Interviewer: The target is the arsenical resistance operon repressor: MEKKEAVTKFDALASELRLDIVKLLVQFGEDGLVAGEMSSQLDIPPTNLSFHLKTLTHAGLVYVEQEGRYQRYRANTSALMGLVEYLMEKCCDKQTKAKTGLC

The starting antibody Fv, numbered sequentially along each chain, is: VH: EVQLQQSGPELVKPGASVKISCKASGYTFTSHFINWVKQSPEKSLEWIGEMDPKSGKTTYNQNFKAKATLTVDQSSSTAYMQLKSLTSEDSAVYYCARDHEDEEVPNGFGFGVWGTGTTVTVSS VL: DIQMTQSPASLSASVGATVTITCRTSENIFGMLAWYQQRQGKSPQLLVYAASILEDGVPSRFSGSGSGTQYSLKINSLQSEDVARYYCQHSYKPPITFGGGTQLEIK

Here is the predicted structure of the unmutated complex.
Amino acid sequence: MEKKEAVTKFDALASELRLDIVKLLVQFGEDGLVAGEMSSQLDIPPTNLSFHLKTLTHAGLVYVEQEGRYQRYRANTSALMGLVEYLMEKCCDKQTKAKTGLC
Amino acid sequence: EVQLQQSGPELVKPGASVKISCKASGYTFTSHFINWVKQSPEKSLEWIGEMDPKSGKTTYNQNFKAKATLTVDQSSSTAYMQLKSLTSEDSAVYYCARDHEDEEVPNGFGFGVWGTGTTVTVSS
Amino acid sequence: DIQMTQSPASLSASVGATVTITCRTSENIFGMLAWYQQRQGKSPQLLVYAASILEDGVPSRFSGSGSGTQYSLKINSLQSEDVARYYCQHSYKPPITFGGGTQLEIK
């Protein structure tokens, strides 16, 4: 993952609502949710939700599948893991003393 | 002026078939799903099915799968529903209806434009 | 199939009154509900979609609300032109189903 791509994805996550959307979709995994389900569970207007879903989709953090007249959204868990790996790249690389834990 | 103009009333005998037309105007025919709805004399509404005019894909209510066949002719912007093996239980008003258009709502919820209705009377 | 229980079946009220029609669903439909008005001898007309969004051209005295399995259509300042049959409809998953309808009359 390139730095420019990571910045775009982090910018898309810099919203309390978009974080709530992504975390909700992560909970539902491959089953995903239709927009109405998300609007109801998050208690946000459908038009406001649509704006945020477009932002997340454009950043590649969620994706949509057309199921007849319904749009089903899913978290892009591969992209989300890529952001974690980007931040943790070279974890403790410059450390000179013995350590425990995360690295 | 989005309009769905349906064919006129049908008086038919039991066992016959009927084909109802629904001519769309005022919008791009392939941009919206067409639905078909039965209204009984008791005024109950039943969804028969939906048609995506772009792909030709249909989804039927299981109760109508053996009764109704949905088709489209893109060149004439016309949807059709054929009802076969008619009985008195099929006497009703039949509507075509287009999905609601709202670009800001991710899933259209409801039928924004309804056809003029076609009365089918099955008599012995 | 999702059962749509609409109440009351009939309703009579005076001009200027506020009335409420309810729609209960047999399972959560997540706000994917529409309301229709059908005047005598006419096709249905969309009033509300997505539970609470008014269709363009619908008077603001109409409003929709609800979530989960319970939804309502409210008509403030009832007018004589509001005499009609009202239906709820879900679009959560096939088959799409309708409520049994509510006939509204003026006293």

Designer: All structures and outcomes here are a model's predictions, unverified by measurement.

Interviewer: Is heavy E50D+D99R+E104D+F109Q deleterious to binding?

Designer: Yes, it is predicted to be deleterious. It shortens acids in CDR-H2 and CDR-H3, and in CDR-H3 also reverses a charge and removes a ring. Neither design docks reliably, so contacts cannot explain this. The starting design remains the template, the one we build on.

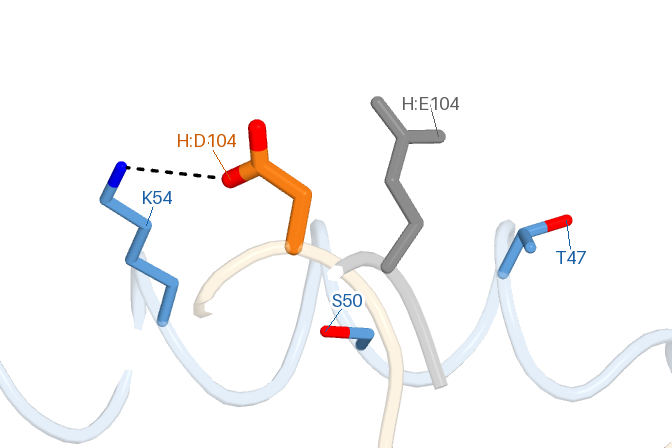
Heavy E104D near target Thr47, Ser50 and Lys54, with the old side chain gray, the new one orange and target residues blue. Here and below, any dashes link polar atoms that lie close in one sampled model; the description keeps to bonds found in a majority of the models.

Interviewer: Is heavy N107G+F111L with light F30W+Y92F likely to make the binder stickier?

Designer: No, likely about unchanged. CDR-H3 loses bulk, CDR-L1 gains a larger ring and CDR-L3 loses a hydroxyl. The binding position stays uncertain, and we keep the template.

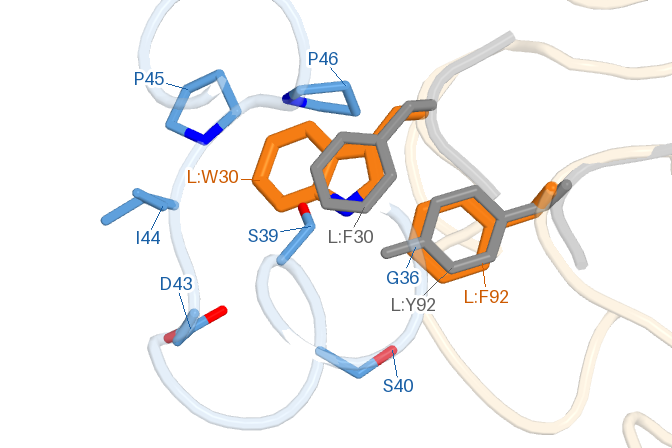
Light F30W+Y92F near target Gly36, Ser40 and Pro46, with the old binder overlaid on the new pose.

Interviewer: Would heavy N107Q with light M32S hurt how this binder sticks?

Designer: Yes, it's predicted to hurt. A CDR-H3 amide lengthens and a CDR-L1 methionine becomes small and polar, but no dependable pose shows why that matters.

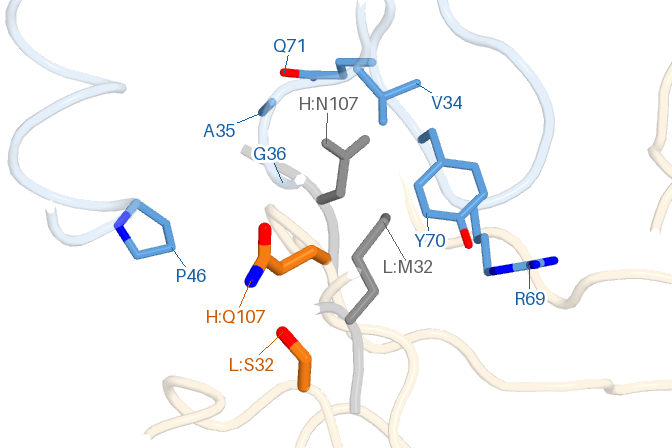
Heavy N107Q and light M32S near target Gly36, Arg69 and Tyr70.

Interviewer: Does the variant with heavy E103N and light S91T outperform the template?

Designer: No, it underperforms in the model. It removes a CDR-H3 charge and adds a methyl branch in CDR-L3, with the contacts still unresolved.

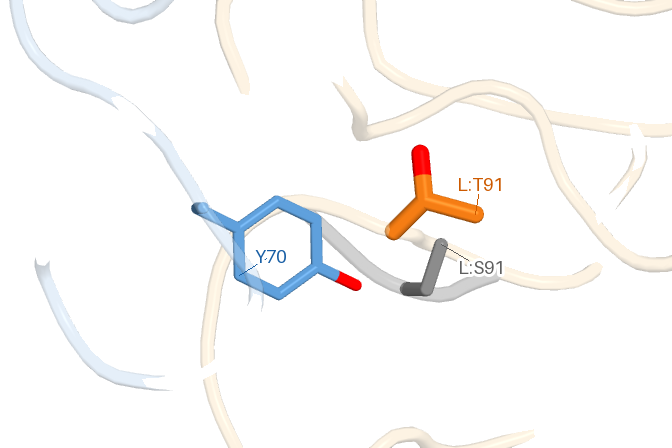
Light S91T beside target Tyr70.

Interviewer: Comment on whether heavy E104D+P106L+N107D with light I96F favours binding.

Designer: It disfavours predicted binding. CDR-H3 has one acid shortened, another added and a rigid proline replaced, while CDR-L3 gains a ring. Their effects cannot be separated.

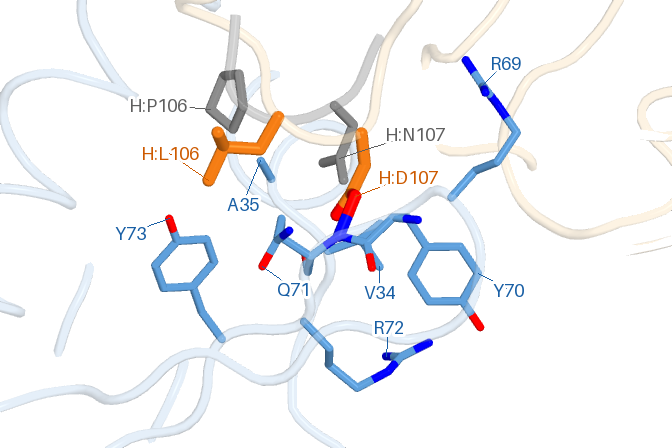
Heavy P106L+N107D near target Ala35, Tyr70 and Gln71.

Interviewer: What does heavy N35Q+V105A+N107V with light K93I do to affinity?

Designer: It reduces predicted affinity. A CDR-H1 amide grows, a CDR-H3 valine shrinks, and polar residues in CDR-H3 and CDR-L3 turn hydrophobic. The docking is too uncertain to supply a reason.

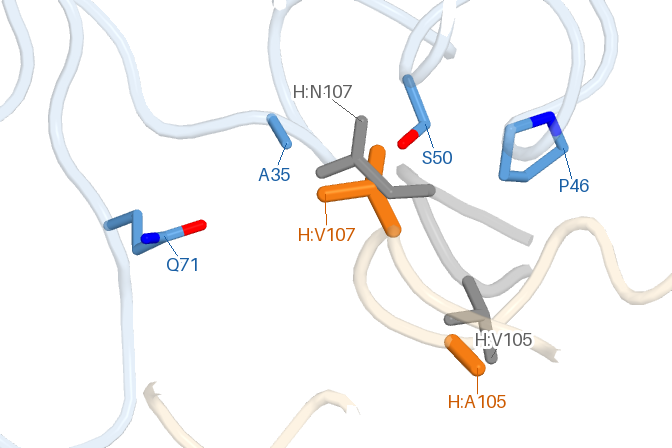
Heavy V105A+N107V near target Ala35, Pro46 and Gln71, with the old binder overlaid on the new pose.

Interviewer: Is heavy F33I+P106L deleterious to binding?

Designer: Yes, deleterious as modelled. Branched hydrophobic side chains replace a CDR-H1 aromatic and the CDR-H3 proline, again without a settled pose.

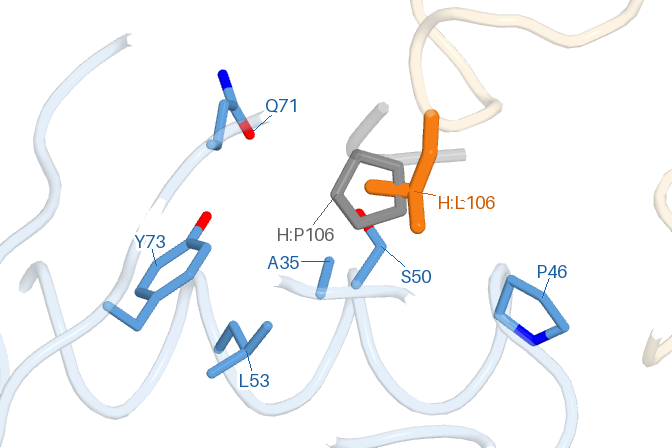
Heavy P106L near target Pro46, Ser50 and Leu53.

Interviewer: Is heavy F33H with light F30L+A50M+I96W likely to make the binder stickier?

Designer: No, likely less sticky. The CDR-H1 ring becomes polar, CDR-L1 loses a ring, and CDR-L2 and CDR-L3 gain bulk. There are no trustworthy contacts to interpret, and the template is still the starting design.

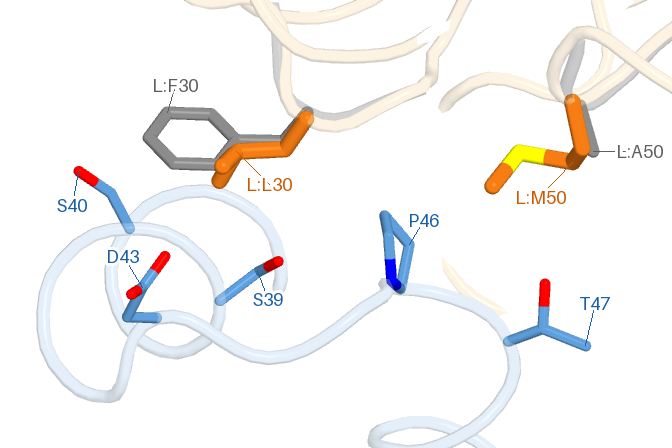
Light F30L+A50M near target Ser40, Pro46 and Thr47, with the old binder overlaid on the new pose.

Interviewer: Would heavy D99L+P106A+N107D+G108N hurt how it sticks?

Designer: No, it should help, actually, and it becomes the template. With these CDR-H3 replacements, a defined pose emerges. Heavy Leu99 rests against target Arg69, and the backbone of heavy Ala106 hydrogen-bonds to target Ser50. Heavy Asp107 lies against target Ala35 and hydrogen-bonds to the backbone there and at Gly36. Heavy Asn108 has no consistent partner.

Aspartate plausibly suits the exposed backbone amides at the start of that target helix. But heavy N107D also appears in an earlier losing variant, so the credit belongs to the combination.

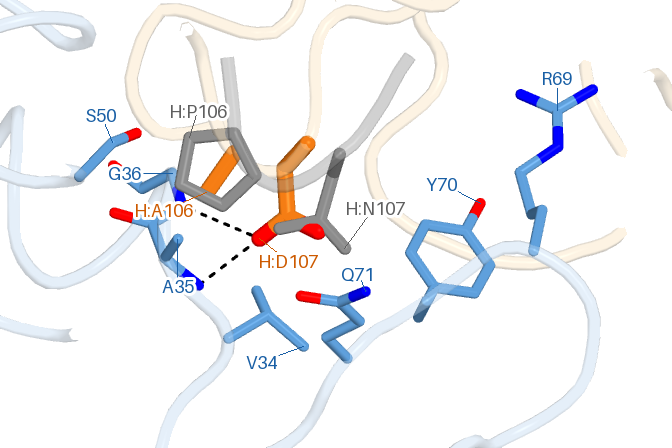
Heavy P106A+N107D near target Ala35, Gly36 and Ser50.

Interviewer: Does the light G31N+S91E variant outperform this template?

Designer: Yes, it is predicted to outperform, and both replacements carry forward. In CDR-L3, light Glu91 keeps the serine's backbone hydrogen bond to target Tyr70 and adds a salt bridge with target Arg69. In CDR-L1, light Asn31 grazes target Ser40, where glycine has no lasting contact. Light Met32 now meets target Tyr70, while light Ile96 eases off Arg69. Charge pairing is the likeliest reason, though it isn't isolated.

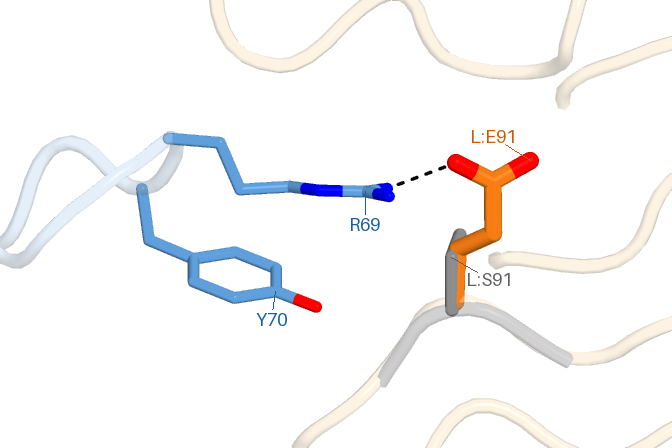
Light S91E beside target Arg69 and Tyr70.

Interviewer: Comment on whether heavy E101Q+E104N+F109L with light I96F favours binding.

Designer: It strongly favours predicted binding and becomes the template. Heavy Asn104 sits against target Thr47, giving up the glutamate's salt bridge to Lys54 and backbone bond to Ser50. Heavy Leu109 only brushes target Arg69, whereas phenylalanine covers Arg69 and Tyr70. Conversely, light Phe96 presses on that arginine, which isoleucine hardly reaches. Heavy position 101 has no stable contact either way.

Elsewhere, heavy Ala106 trades its bond to target Ser50 for packing on Gln71, heavy Asp107 meets target Tyr70, and heavy Asn108 bonds backbone to backbone with target Arg69. Heavy Glu50 and Val105 lose packing on target Arg69 and Thr47, respectively. I infer that the replacements together let CDR-H3 seat better along the target strand.

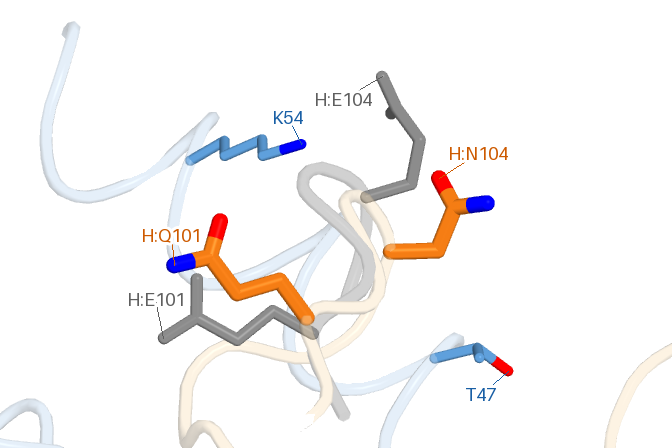
Heavy E101Q+E104N with target Thr47 and Lys54.

Interviewer: What does heavy L99V+N108D with light E91Q+K93L do to affinity?

Designer: It greatly reduces predicted affinity, so the template stays. Light Gln91 offers target Arg69 a hydrogen bond in place of a salt bridge, and heavy Asp108 loses the backbone pairing with that residue. Heavy Val99 still packs there, while light Leu93 loses a faint contact with target Tyr70. A looser hold on the arginine probably contributes.

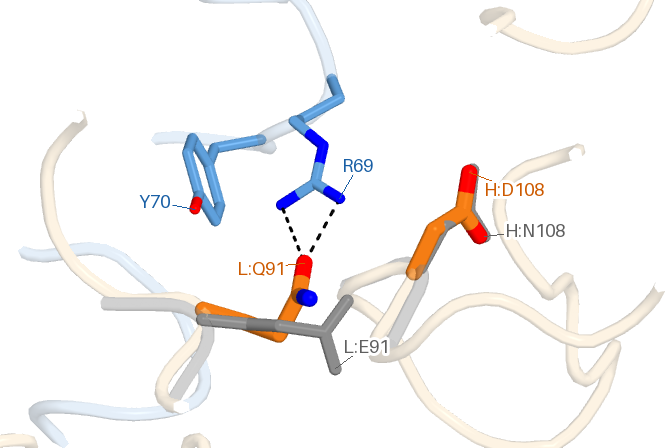
Light E91Q and heavy N108D beside target Arg69 and Tyr70.

Interviewer: Is heavy D107E with light I53G+E91T+Y92N deleterious to binding?

Designer: Yes, severely so in the prediction, and the pose is no longer reliable. In the template, heavy Asp107 bonds to the backbone of target Gly36 and Gln71, light Glu91 pairs with target Arg69, and light Tyr92 packs against and hydrogen-bonds to target Glu37. Light Ile53, in CDR-L2, merely skims target Pro46 and Thr47. Disturbing several anchors at once may be too much.

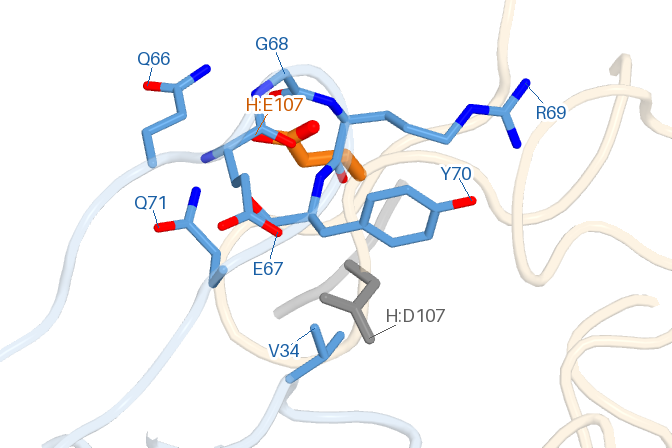
Heavy D107E near target Val34, Tyr70 and Gln71, with the variant overlaid on the template's pose.

Interviewer: Is heavy D107N+N108P likely to make the binder stickier?

Designer: No, it's predicted to be far less sticky. Heavy Asn107 keeps the bond to target Gly36, loses the one to Gln71 and shifts its packing from Tyr70 to Ala35. Heavy Pro108 lies against target Arg69 and Tyr70 but loses the backbone pairing, perhaps because proline has no amide hydrogen. Heavy Asn104 leaves target Thr47, and heavy Ala106 returns from target Gln71 to Ser50, suggesting that the loop slips.

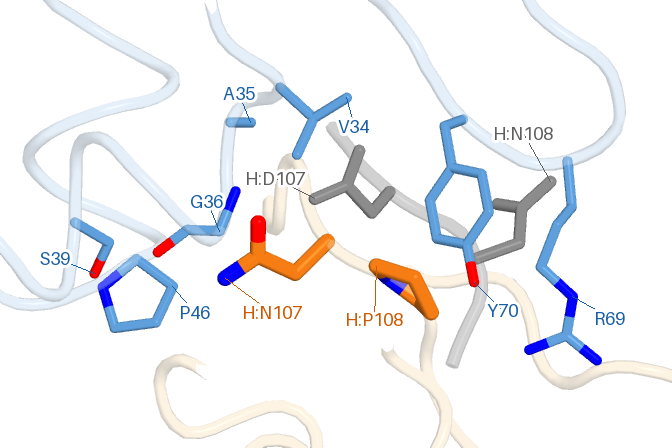
Heavy D107N+N108P near target Ala35, Gly36, Arg69 and Tyr70.

Interviewer: Would heavy N104D+D107N+L109F with light E91D hurt how it sticks?

Designer: Yes, it's predicted to hurt badly. Heavy Asp104 swaps packing on target Thr47 for a salt bridge with Lys54, heavy Phe109 covers target Arg69 and Tyr70 again, and light Asp91 keeps the salt bridge to that arginine. However, heavy Asn107 moves to target Ala35, abandoning Gly36, Tyr70 and Gln71. Heavy Ala106 also leaves target Gln71, and heavy Asn108 loses its backbone pairing. The added contacts apparently cannot make up for unseating this stretch.

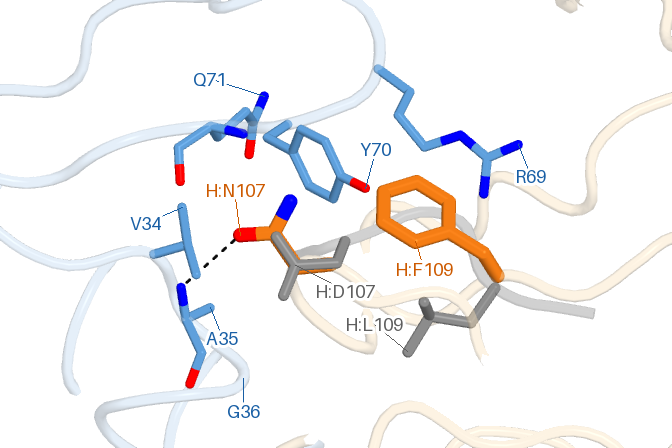
Heavy D107N+L109F near target Ala35, Arg69, Tyr70 and Gln71.

Interviewer: Does the light E91Y+Y92W variant outperform the template?

Designer: No, it underperforms by a wide margin in the model. Both positions keep their backbone bonds to target Tyr70, but light Tyr91 loses the salt bridge and packing with target Arg69. Light Trp92 lies against target Val34 and Glu37 without the tyrosine's hydrogen bond to Glu37. Heavy Ala106 regains its bond to target Ser50. Aromatic bulk seems a poor substitute for matched polar groups here.

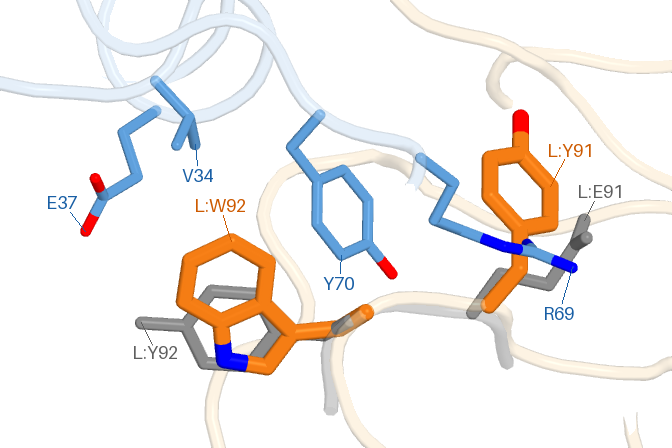
Light E91Y+Y92W near target Val34, Glu37, Arg69 and Tyr70.

Interviewer: Comment on whether heavy N104G+A106S with light F30Q+F96L favours binding.

Designer: It strongly disfavours computed binding. Heavy Gly104 and Ser106 give up packing on target Thr47 and Gln71 for glancing contacts. Light Gln30 bonds to the backbone of target Gly32 instead of lying against Glu37 and Ser40, and light Leu96 scarcely reaches target Arg69. Hydrogen bonds also vanish from heavy Asp107, heavy Asn108 and light Tyr92 to target Gln71, Arg69 and Glu37, respectively. The lost packing may be what holds those bonds in place.

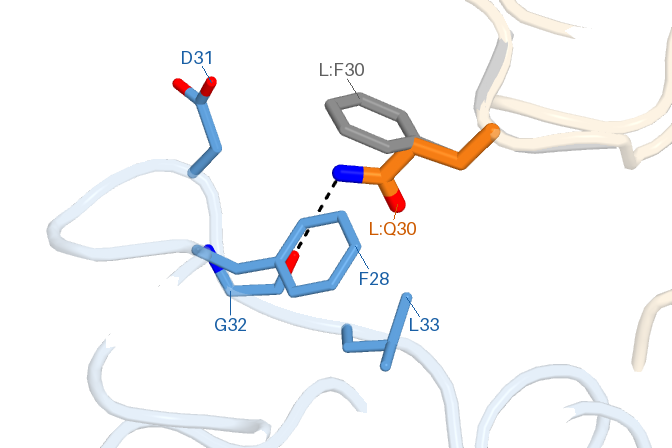
Light F30Q near target Asp31, Gly32 and Leu33, with the old binder overlaid on the new pose.

Interviewer: What does heavy N104M+F111Y with light A50P+I53F do to affinity?

Designer: It sharply reduces predicted affinity. Heavy Met104 leaves target Thr47 and only grazes Ser50 and Lys54. Faint contacts firm up as heavy Tyr111 hydrogen-bonds to target Arg69 and light Pro50 settles on target Pro46, while light Phe53 stays peripheral. Heavy Asn35 and Glu50 also gain contacts with the arginine. Yet heavy Asp107 loses target Tyr70 and Gln71, and heavy Asn108 exchanges its backbone pairing for a different hydrogen bond. Again, the seating of CDR-H3 seems to outweigh extra contacts.

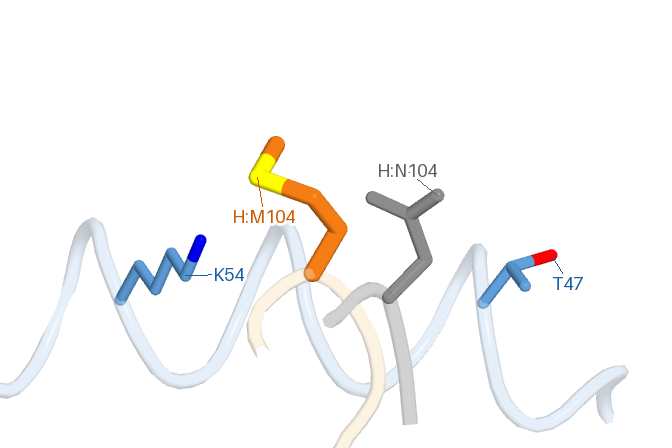
Heavy N104M near target Thr47 and Lys54.

Interviewer: Which design is best overall?

Designer: The template carrying heavy D99L+E101Q+E104N+P106A+N107D+G108N+F109L and light G31N+S91E+I96F, predicted to bind far better than the start: VH: EVQLQQSGPELVKPGASVKISCKASGYTFTSHFINWVKQSPEKSLEWIGEMDPKSGKTTYNQNFKAKATLTVDQSSSTAYMQLKSLTSEDSAVYYCARLHQDENVADNLGFGVWGTGTTVTVSS VL: DIQMTQSPASLSASVGATVTITCRTSENIFNMLAWYQQRQGKSPQLLVYAASILEDGVPSRFSGSGSGTQYSLKINSLQSEDVARYYCQHEYKPPFTFGGGTQLEIK

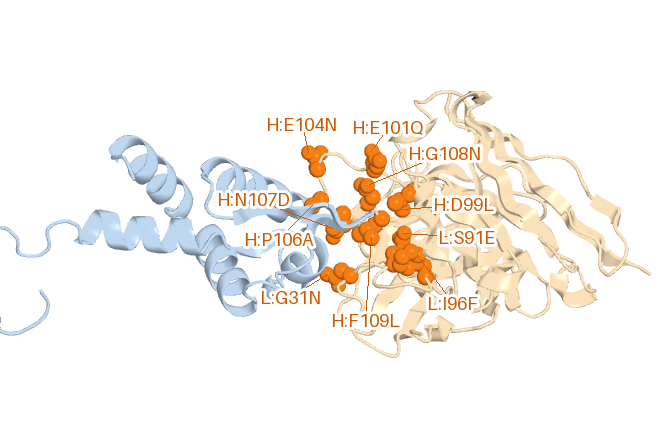
The final complex, with the target pale blue, the binder pale orange and side chains that differ from the start as orange spheres.

Interviewer: What does this target want from a binder?

Designer: The predictions favour surrounding target Arg69 with acids at heavy 50 and light 91 and with hydrophobic side chains: heavy Phe33, heavy Leu99 and light Phe96. They favour a close-fitting CDR-H3, with heavy Asp107 bonding to the backbone of target Gly36 and Gln71, and heavy Asn108 pairing with the backbone of target Arg69. Compact, uncharged heavy Asn104, Val105 and Ala106 fit against target Thr47, Pro46 and Gln71. Along the target helix from Gly36 to Ser40, the preference is for packing by light Phe30 and Met32, and for a hydrogen-bonding ring, light Tyr92, at target Glu37.

Every variant combines replacements, so these individual preferences are inferences. They argue against removing the acid at light 91, altering heavy Asp107 or Asn108, or adding bulk or a salt bridge to target Lys54 at the expense of the loop's hydrogen bonds to the target backbone.